User: The target is the peptidase C51 domain-containing protein from Arsenicibacter rosenii.

Target sequence: MTPPDSVLEARRACILRATASQAYVVEKTGRNDHPQIYEYFRVAGFPNAKSWDWHGRAWCGVFVYWAAKECGCVLPKGNYAMVLTWQNLKSFRLLPGEIPKPADVVTYKPYSHVEYVNIWPPDPRKLFFYADGGNTGGSVKTQIMVLRRKADVKTVIRIVR

Starting minibinder: SELERLEKILKDLNDQAQDVIHIYREEKREMEAAGASAGSLERLYRAYMKKLKKIKKQKQKVIDKIEAL

Structure prediction before any mutation:
């Protein structure tokens, strides 16, 4: 039961509007400590994250989860604070040769991180794409349309179905 | 090396774009909280998009040079 393409495209647009709306989020002390970050955790099922040791509040996974829930995506049960949870969504994973689309979810080889694709140039000779994410690469802030290397991508997960 | 020089420029442009985006979103939130008119919000958006377009074009020139190496 696949929704019409117009519904899928609206959901992709919803996700990227949701991520863009979060561009103001910057950690207050560099310790994963913005009220909106606690909201990402609450939506992901962790209402007490504010009281955790801050090292346990890495938020790239729950950022991606928050936008998915804002836009009506249905995901299996899991701990979406963990990058590995996203990476292990095998039934959602693109096969080799399939081209990523806006709002597909990516994980990376060089580091433990998860983001949305914003723009993926389809020409395989193009080396870069743009991503939206939180807590990126040791960053203390949301990054929107951040440039990434296609070669660094480990998995692509299509959650808009 | 030329690649190292181009990659440093690209990183700097990437950082500039993030600053522009962050500032726009913060200004938008402040203006909305203050009851700013739709016209004022539209002018802010257009200025923001203009800055982003310029940076995106600059990034593309650098990307093209890297891809040509």
């Amino acid at each position: 039961m696949t929704p019409p393409d117009s519904v899928l495209e609206a959901r992709r647009a919803c996700i990227l509007r949701a991520t863009a709306s979060q561009a103001y989020v910057v950690e207050k002390t560099g310790r994963n400590d913005h009220p909106q970050i606690y909201e990402y955790f609450r939506v992901a099922g962790f209402p007490n994250a504010k009281s955790w040791d801050w090292h346990g509040r890495a938020w790239c996974g729950v950022f991606v989860y928050w936008a998915a829930k804002e836009c009506g995506c249905v995901l299996p049960k899991g701990n979406y604070a963990m990058v590995l949870t996203w990476q292990n969504l095998k039934s959602f994973r693109l096969l080799p040769g399939e081209i990523p689309k806006p709002a597909d979810v990516v994980t990376y080889k060089p580091y433990s991180h998860v983001e949305y694709v914003n723009i993926w140039p389809p020409d395989p000779r193009k080396l870069f794409f743009y991503a939206d994410g939180g807590n990126t690469g040791g960053s203390v802030k949301t990054q929107i349309m951040v440039l990434r290397r296609k070669a660094d991508v480990k998995t692509v997960i299509r959650i808009v179905r | 090396s030329e690649l190292e020089r181009l990659e440093k420029i690209l990183k700097d442009l990437n950082d500039q774009a993030q600053d522009v985006i962050h500032i726009y979103r913060e200004e938008k939130r402040e203006m909305e909280a203050a009851g700013a008119s739709a016209g004022s919000l539209e002018r802010l958006y257009r200025a923001y998009m203009k800055k982003l377009k310029k940076i995106k074009k600059q990034k593309q020139k650098v990307i093209d040079k890297i891809e040509a190496l």

Model: All the structures and binding effects discussed here are computed, and none is measured.

User: For the binder's I63F variant, which way does binding to the target move?

Model: Downward: predicted binding deteriorates. The mutation puts an aromatic ring in place of Ile63 on the binder's second helix. Neither version has a reliable pose on the target, so the comparison is uncertain and no contacts explain it. The starting design remains the running best.

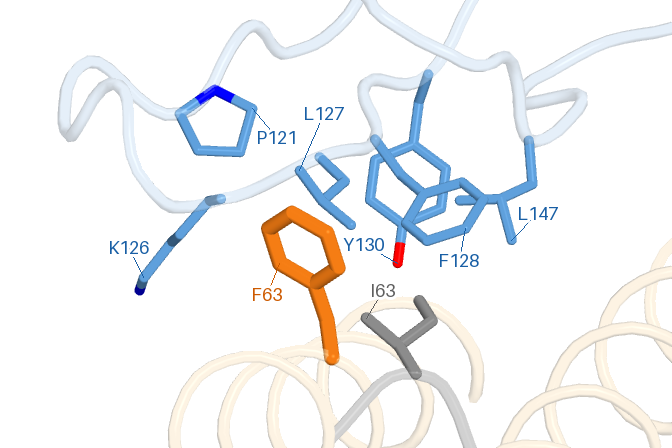
Close-up of I63F near target Phe128 and Leu147, with the old side chain gray, the new one orange and target residues blue. In every panel, a dashed line is a polar contact in that particular model; only those that persist from model to model count as bonds in the text.

User: Briefly: K59M and binding?

Model: It improves predicted binding. With Lys59 there was no dependable pose; now there is one, with Met59 on the second helix resting against the target's strand residue Leu147. A flexible, uncharged side chain probably suits that hydrophobic surface better than a charged one. This becomes the running best.

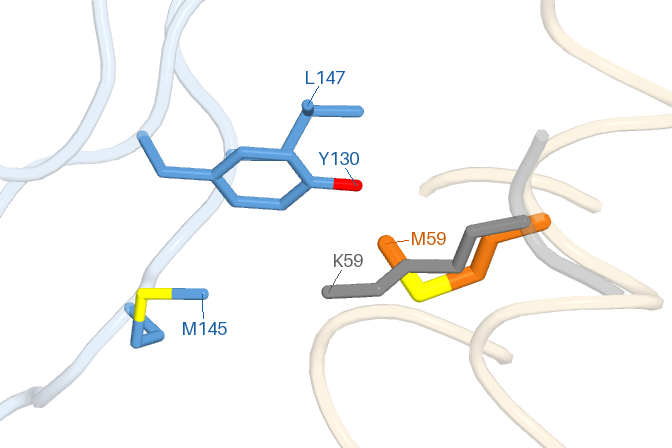
Close-up of K59M with target Tyr130, Met145 and Leu147.

User: Is I63Y something I'd regret ordering, binding-wise?

Model: Probably; predicted binding gets much worse. In the running best, Ile63 packs against target Phe128 and Leu147, whereas tyrosine leaves the binder without a reliable pose. Phenylalanine also fared poorly here, which suggests that this spot accommodates a compact aliphatic side chain better than a ring. Ile63 stays.

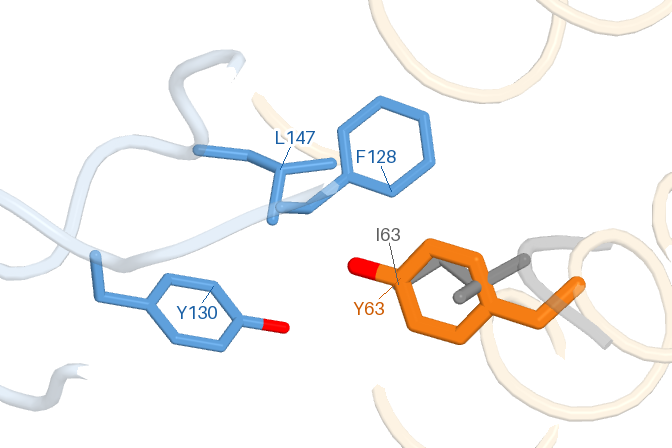
Close-up of I63Y, overlaid on the earlier design's pose, with target Phe128, Tyr130 and Leu147.

User: In which direction does H22F take binding?

Model: Downward, according to the prediction. His22, on the first helix, hydrogen-bonds to the backbone of target Ala23 and Thr142 and lies against those residues and Lys141. Phe22 cannot make such bonds and leans on the target's loop residues Tyr24 and Val26 instead. The binder's Lys56 also loses its hydrogen bond to the backbone of target Met145. In this design, the new packing apparently does not repay the losses, and His22 is kept.

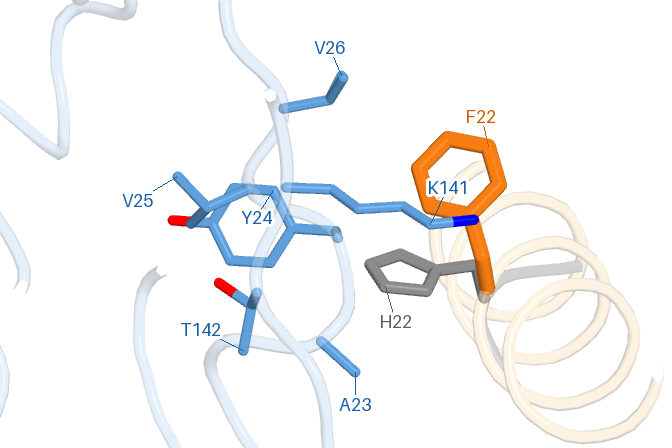
Close-up of H22F with target Ala23, Tyr24, Val26, Lys141 and Thr142.

User: In short, what does K56M do to binding?

Model: It sharply impairs predicted binding. Lys56, on the second helix, donates a hydrogen bond to the backbone of target Met145, and with methionine the pose becomes uncertain. Methionine has much of lysine's reach but lacks its charged tip, so that tip seems to matter at this stage. The mutation is dropped.

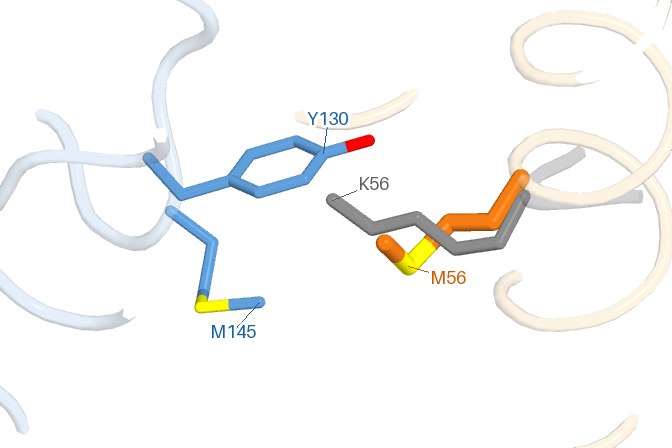
Close-up of K56M with target Tyr130 and Met145.

User: Would I regret ordering E7R?

Model: Probably; binding is predicted to be far worse. Glu7, early in the first helix, forms a salt bridge with the target's strand residue Arg149. Arginine would set one positive charge against another, a likely reason that no trustworthy pose remains. Glu7 stays.

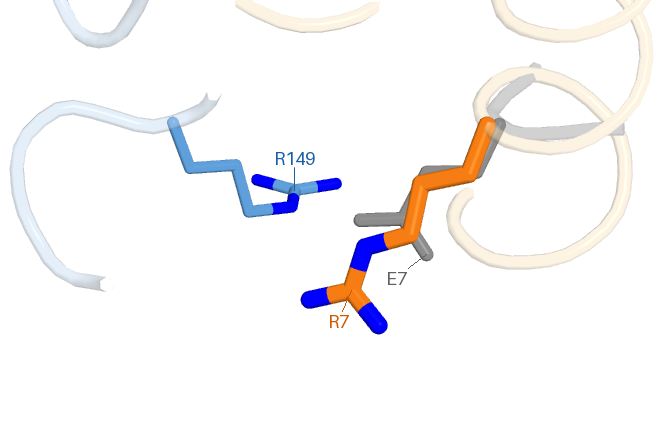
Close-up of E7R, overlaid on the earlier design's pose, with target Arg149.

User: For the R25Y variant, what is the direction of any change in binding?

Model: Upward: predicted binding improves greatly. Arg25, on the first helix, hydrogen-bonded to the backbone of target Ala20 and lay against Ala23. Tyr25 gives up the bond and packs against both of these helical alanines. Their small side chains leave a shallow nonpolar surface, which a flat ring plausibly covers better than a flexible, charged chain. This is the new running best, carrying K59M/R25Y.

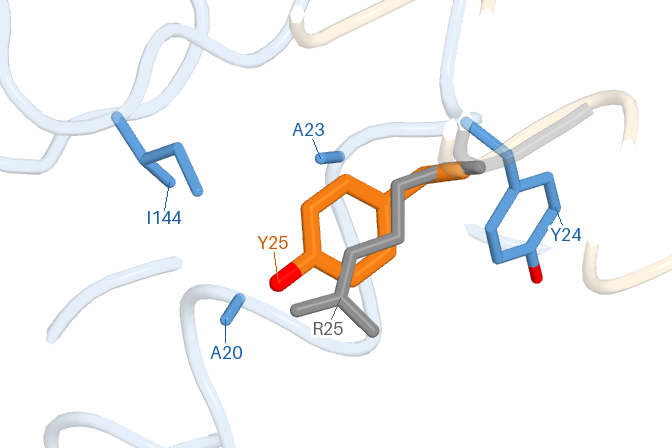
Close-up of R25Y with target Ala20, Ala23, Tyr24 and Ile144.

User: Briefly: E67K and binding?

Model: It badly impairs predicted binding. Glu67, near the end of the second helix, sits against the target's loop residues Lys126 and Leu127, forming a salt bridge with the former and a hydrogen bond to the backbone of the latter. With lysine there is no reliable pose. The likely cause is loss of the carboxylate behind those bonds, perhaps compounded by charge repulsion. Glu67 is retained.

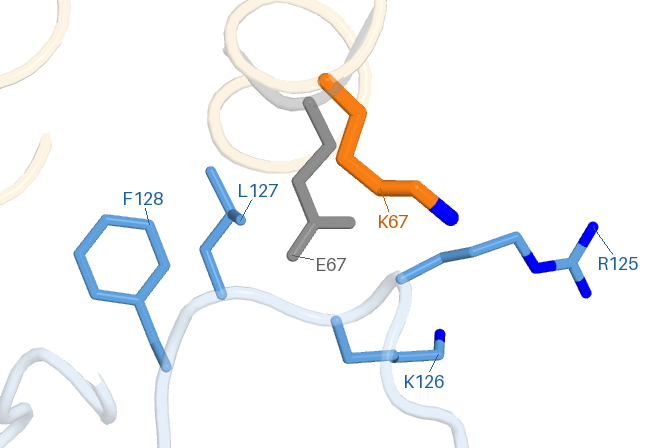
Close-up of E67K with target Arg125, Lys126, Leu127 and Phe128.

User: Is Y48E an order I'd regret?

Model: Probably; predicted binding gets worse. Tyr48, on the second helix, only grazes target Met145, and Glu48 makes no lasting contact with the target. So small a change in contacts does not really explain the decline. The running best keeps Tyr48.

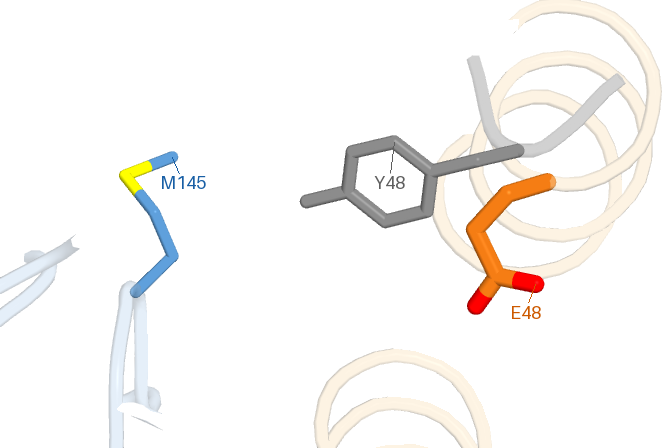
Close-up of Y48E with target Met145.

User: Which way does binding go for Q18Y/R29M/K56T/E67Y?

Model: Steeply downward in the prediction, with no dependable pose. In the running best, Gln18 on the first helix lies against target Gln143 and Val146 and hydrogen-bonds to the backbone of Ile144, while Arg29 rests on target Tyr24. Lys56 touches target Tyr130 and bonds to the Met145 backbone, and Glu67 holds the Lys126 loop. Several polar contacts are disturbed together, so no single mutation can be blamed. None is carried forward.

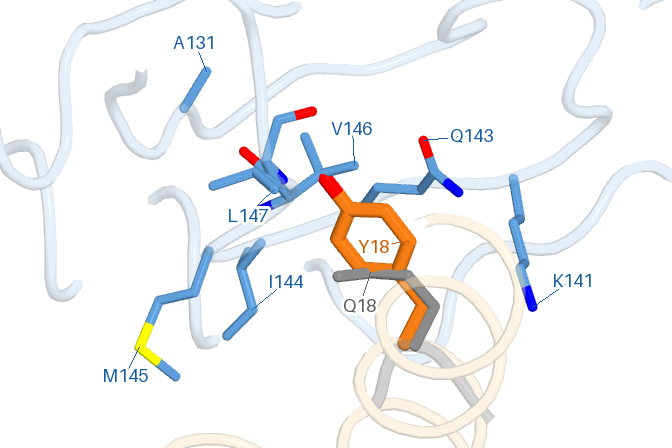
Close-up of Q18Y, overlaid on the earlier design's pose, with target Gln143, Ile144, Met145 and Val146.

User: Briefly: N14H and binding?

Model: It improves predicted binding. Asn14, on the first helix, packed against target Leu147 and hydrogen-bonded to its backbone. His14 does the same and also reaches Val146, so the ring seems to add coverage of the strand while preserving the polar link.

Other contacts shift too. The binder's Gln18 gains a hydrogen bond to target Gln143 but leaves Val146, its Asp19 loses a salt bridge with target Lys141, and its Lys56 loses the bond to the Met145 backbone. Those particular contacts therefore look dispensable in this design. The running best is now K59M/R25Y/N14H.

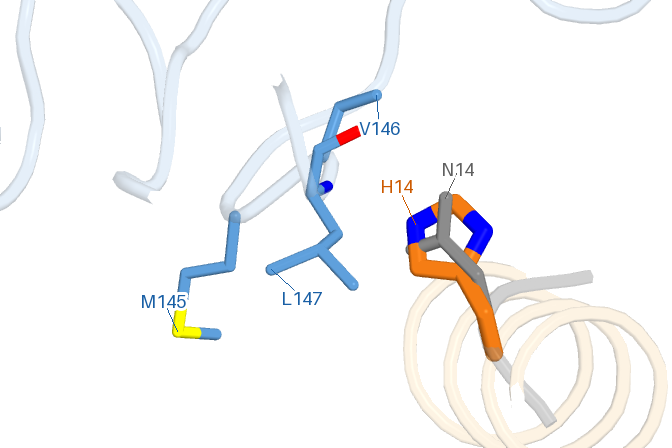
Close-up of N14H with target Met145, Val146 and Leu147.

User: Would ordering E67V be a mistake, binding-wise?

Model: Probably; predicted binding gets far worse, and the pose is no longer reliable. Valine is too short and nonpolar to reproduce Glu67's salt bridge with target Lys126 or its bond to the Leu127 backbone. Since a neutral replacement suffers as lysine did, losing the carboxylate appears costly even without repulsion. Glu67 stays.

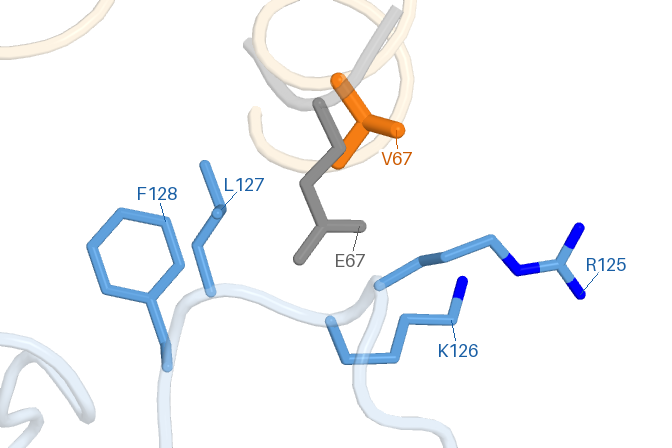
Close-up of E67V, overlaid on the earlier design's pose, with target Arg125, Lys126, Leu127 and Phe128.

User: For L10V/Q18R/L52V/E67Q, in which direction does binding change?

Model: Downward: predicted binding deteriorates sharply, leaving no credible pose. Leu10, on the first helix, packs against target Phe128 and Leu147, and Leu52, on the second, just brushes Met145; valine shortens both. Arginine replaces Gln18, which bonds to target Gln143 and the backbone of Ile144 and Met145. Glutamine at 67 removes the charge that pairs with target Lys126. Any of these could contribute, and the whole set is discarded.

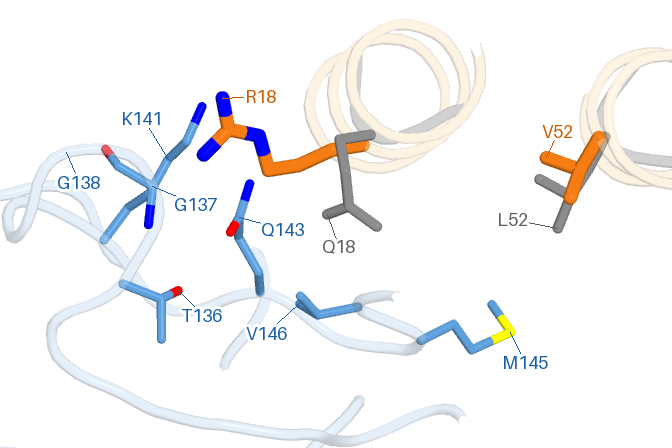
Close-up of Q18R/L52V, overlaid on the earlier design's pose, with target Lys141, Gln143, Met145 and Val146.

User: Briefly: H22F on the current running best?

Model: Essentially no effect on predicted binding. His22 now only skims target Ala23, Tyr24 and Val26, and Phe22 does likewise. The histidine no longer has the backbone hydrogen bonds it made earlier, which may be why the same mutation now costs nothing. The running best is unchanged.

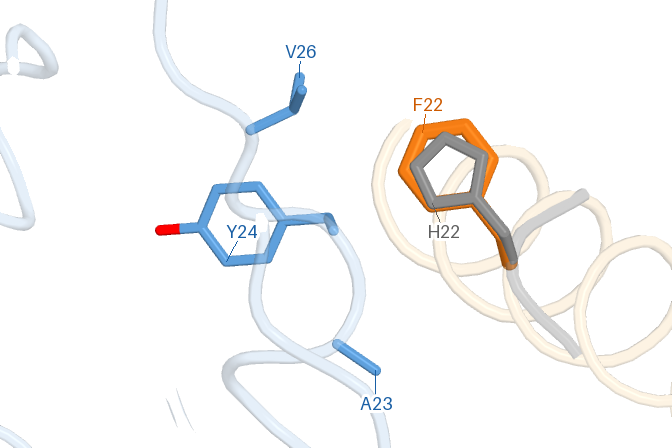
Close-up of H22F with target Ala23, Tyr24 and Val26.

User: Is L10N/H14L/Q18M/R29M something I'd regret ordering?

Model: Probably; binding is expected to get much worse, and no reliable pose is found. All of these lie on the first helix. Asparagine puts a polar group where Leu10 meets target Phe128 and Leu147. Leucine and methionine cannot reproduce the side-chain hydrogen bonding of His14 and Gln18 along the target's strand, and Arg29, which rests on target Tyr24, is replaced too. Their separate effects are unknown, and none is kept.

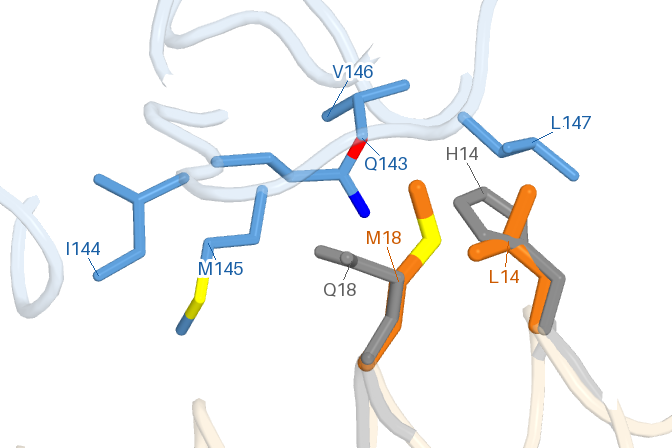
Close-up of Q18M/H14L, overlaid on the earlier design's pose, with target Gln143, Ile144, Met145, Val146 and Leu147.

User: For Q18L alone, which way does binding move?

Model: Downward: predicted binding falls steeply, and the pose becomes uncertain. Gln18 lies against target Gln143 and hydrogen-bonds both to it and to the backbone of Ile144 and Met145. An amide can donate and accept hydrogen bonds, which suits exposed strand backbone, while similarly sized leucine can do neither. This isolated mutation suggests that the amide is an anchor, consistent with the poor showing of every combination that replaced it. Gln18 stays.

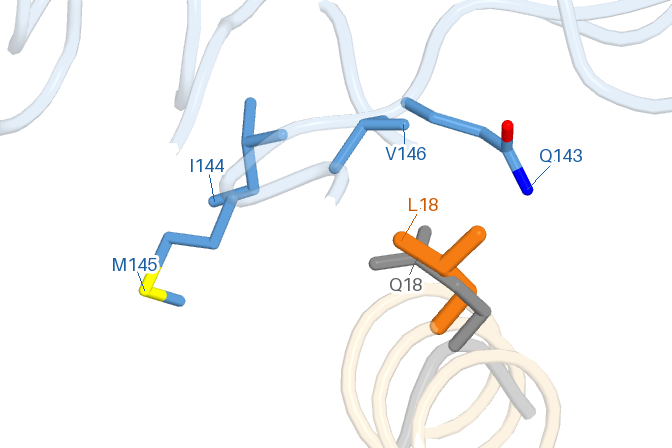
Close-up of Q18L, overlaid on the earlier design's pose, with target Gln143, Ile144, Met145 and Val146.

User: Briefly: H22F/I23T/R29H/L52F and binding?

Model: Together they improve predicted binding. Where His22 made only glancing contact, Phe22 packs against target Tyr24, Val26 and Lys141. Phe52 settles onto target Met145, which Leu52 merely brushed. His29 rests on target Tyr24 as Arg29 did, and neither isoleucine nor threonine at binder position 23 touches the target steadily. Elsewhere, the binder's Lys56 gains packing against Met145 while its Ile21 loses it.

Fuller aromatic packing is a plausible explanation, but no single mutation can take the credit, and H22F alone was neutral on this background. The whole set joins the running best.

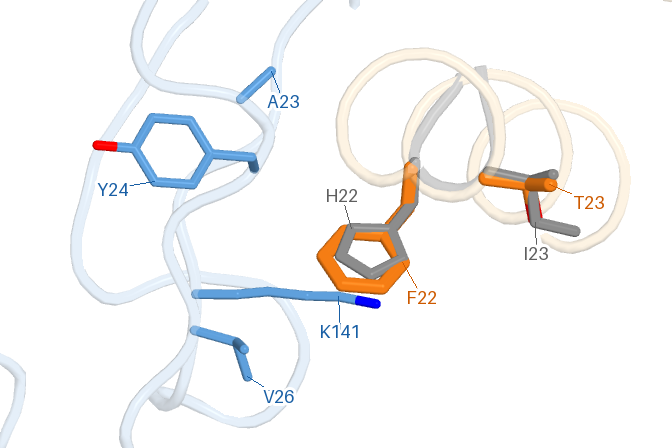
Close-up of H22F/I23T with target Ala23, Tyr24, Val26 and Lys141.

User: Which design is best overall?

Model: The one carrying N14H/H22F/I23T/R25Y/R29H/L52F/K59M. It is predicted to bind far better than the starting design, and its modelled interface is confident.

Final sequence: SELERLEKILKDLHDQAQDVIFTYYEEKHEMEAAGASAGSLERLYRAYMKKFKKIKKQMQKVIDKIEAL

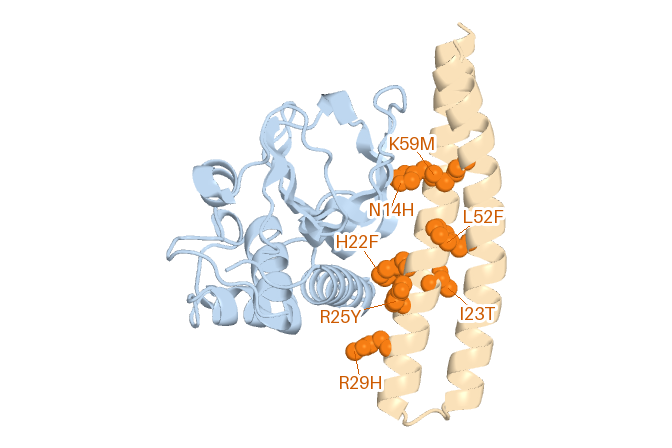
The whole final complex, with the target pale blue, the binder pale orange and side chains that differ from the start shown as orange spheres.

User: What does this target want from a binder?

Model: The predictions favor nonpolar packing across the target's strands, held in place by well-positioned polar groups. On the binder, Leu10 and Ile63 cover target Phe128 and Leu147, Ile66 adds to Phe128, and Met59 spans Tyr130 and Leu147. Aliphatic side chains suit this patch, with methionine preferred to lysine at 59. Beside it, the binder's Lys56 lies along target Tyr130 and Met145, and Phe52 rests on Met145.

Along the target strand from Gln143 to Leu147, the predictions favor side chains that hydrogen-bond to backbone: glutamine at binder position 18 and histidine at 14. They also favor acids facing the target's basic residues, with Glu7 opposite Arg149 and Glu67 opposite Lys126.

Around target Ala20, Ala23, Tyr24 and Ile144, the clearest preference is for tyrosine at binder position 25, with Ile21 alongside on Ile144. The binder's Phe22 and His29 extend the packing over the Tyr24 loop, though they, like Phe52, are supported only as part of a combination.

The predictions argue against aromatic rings at binder position 63, reversing the charge at 7, removing the acid at 67, making 18 nonpolar, methionine at 56 and glutamate at 48.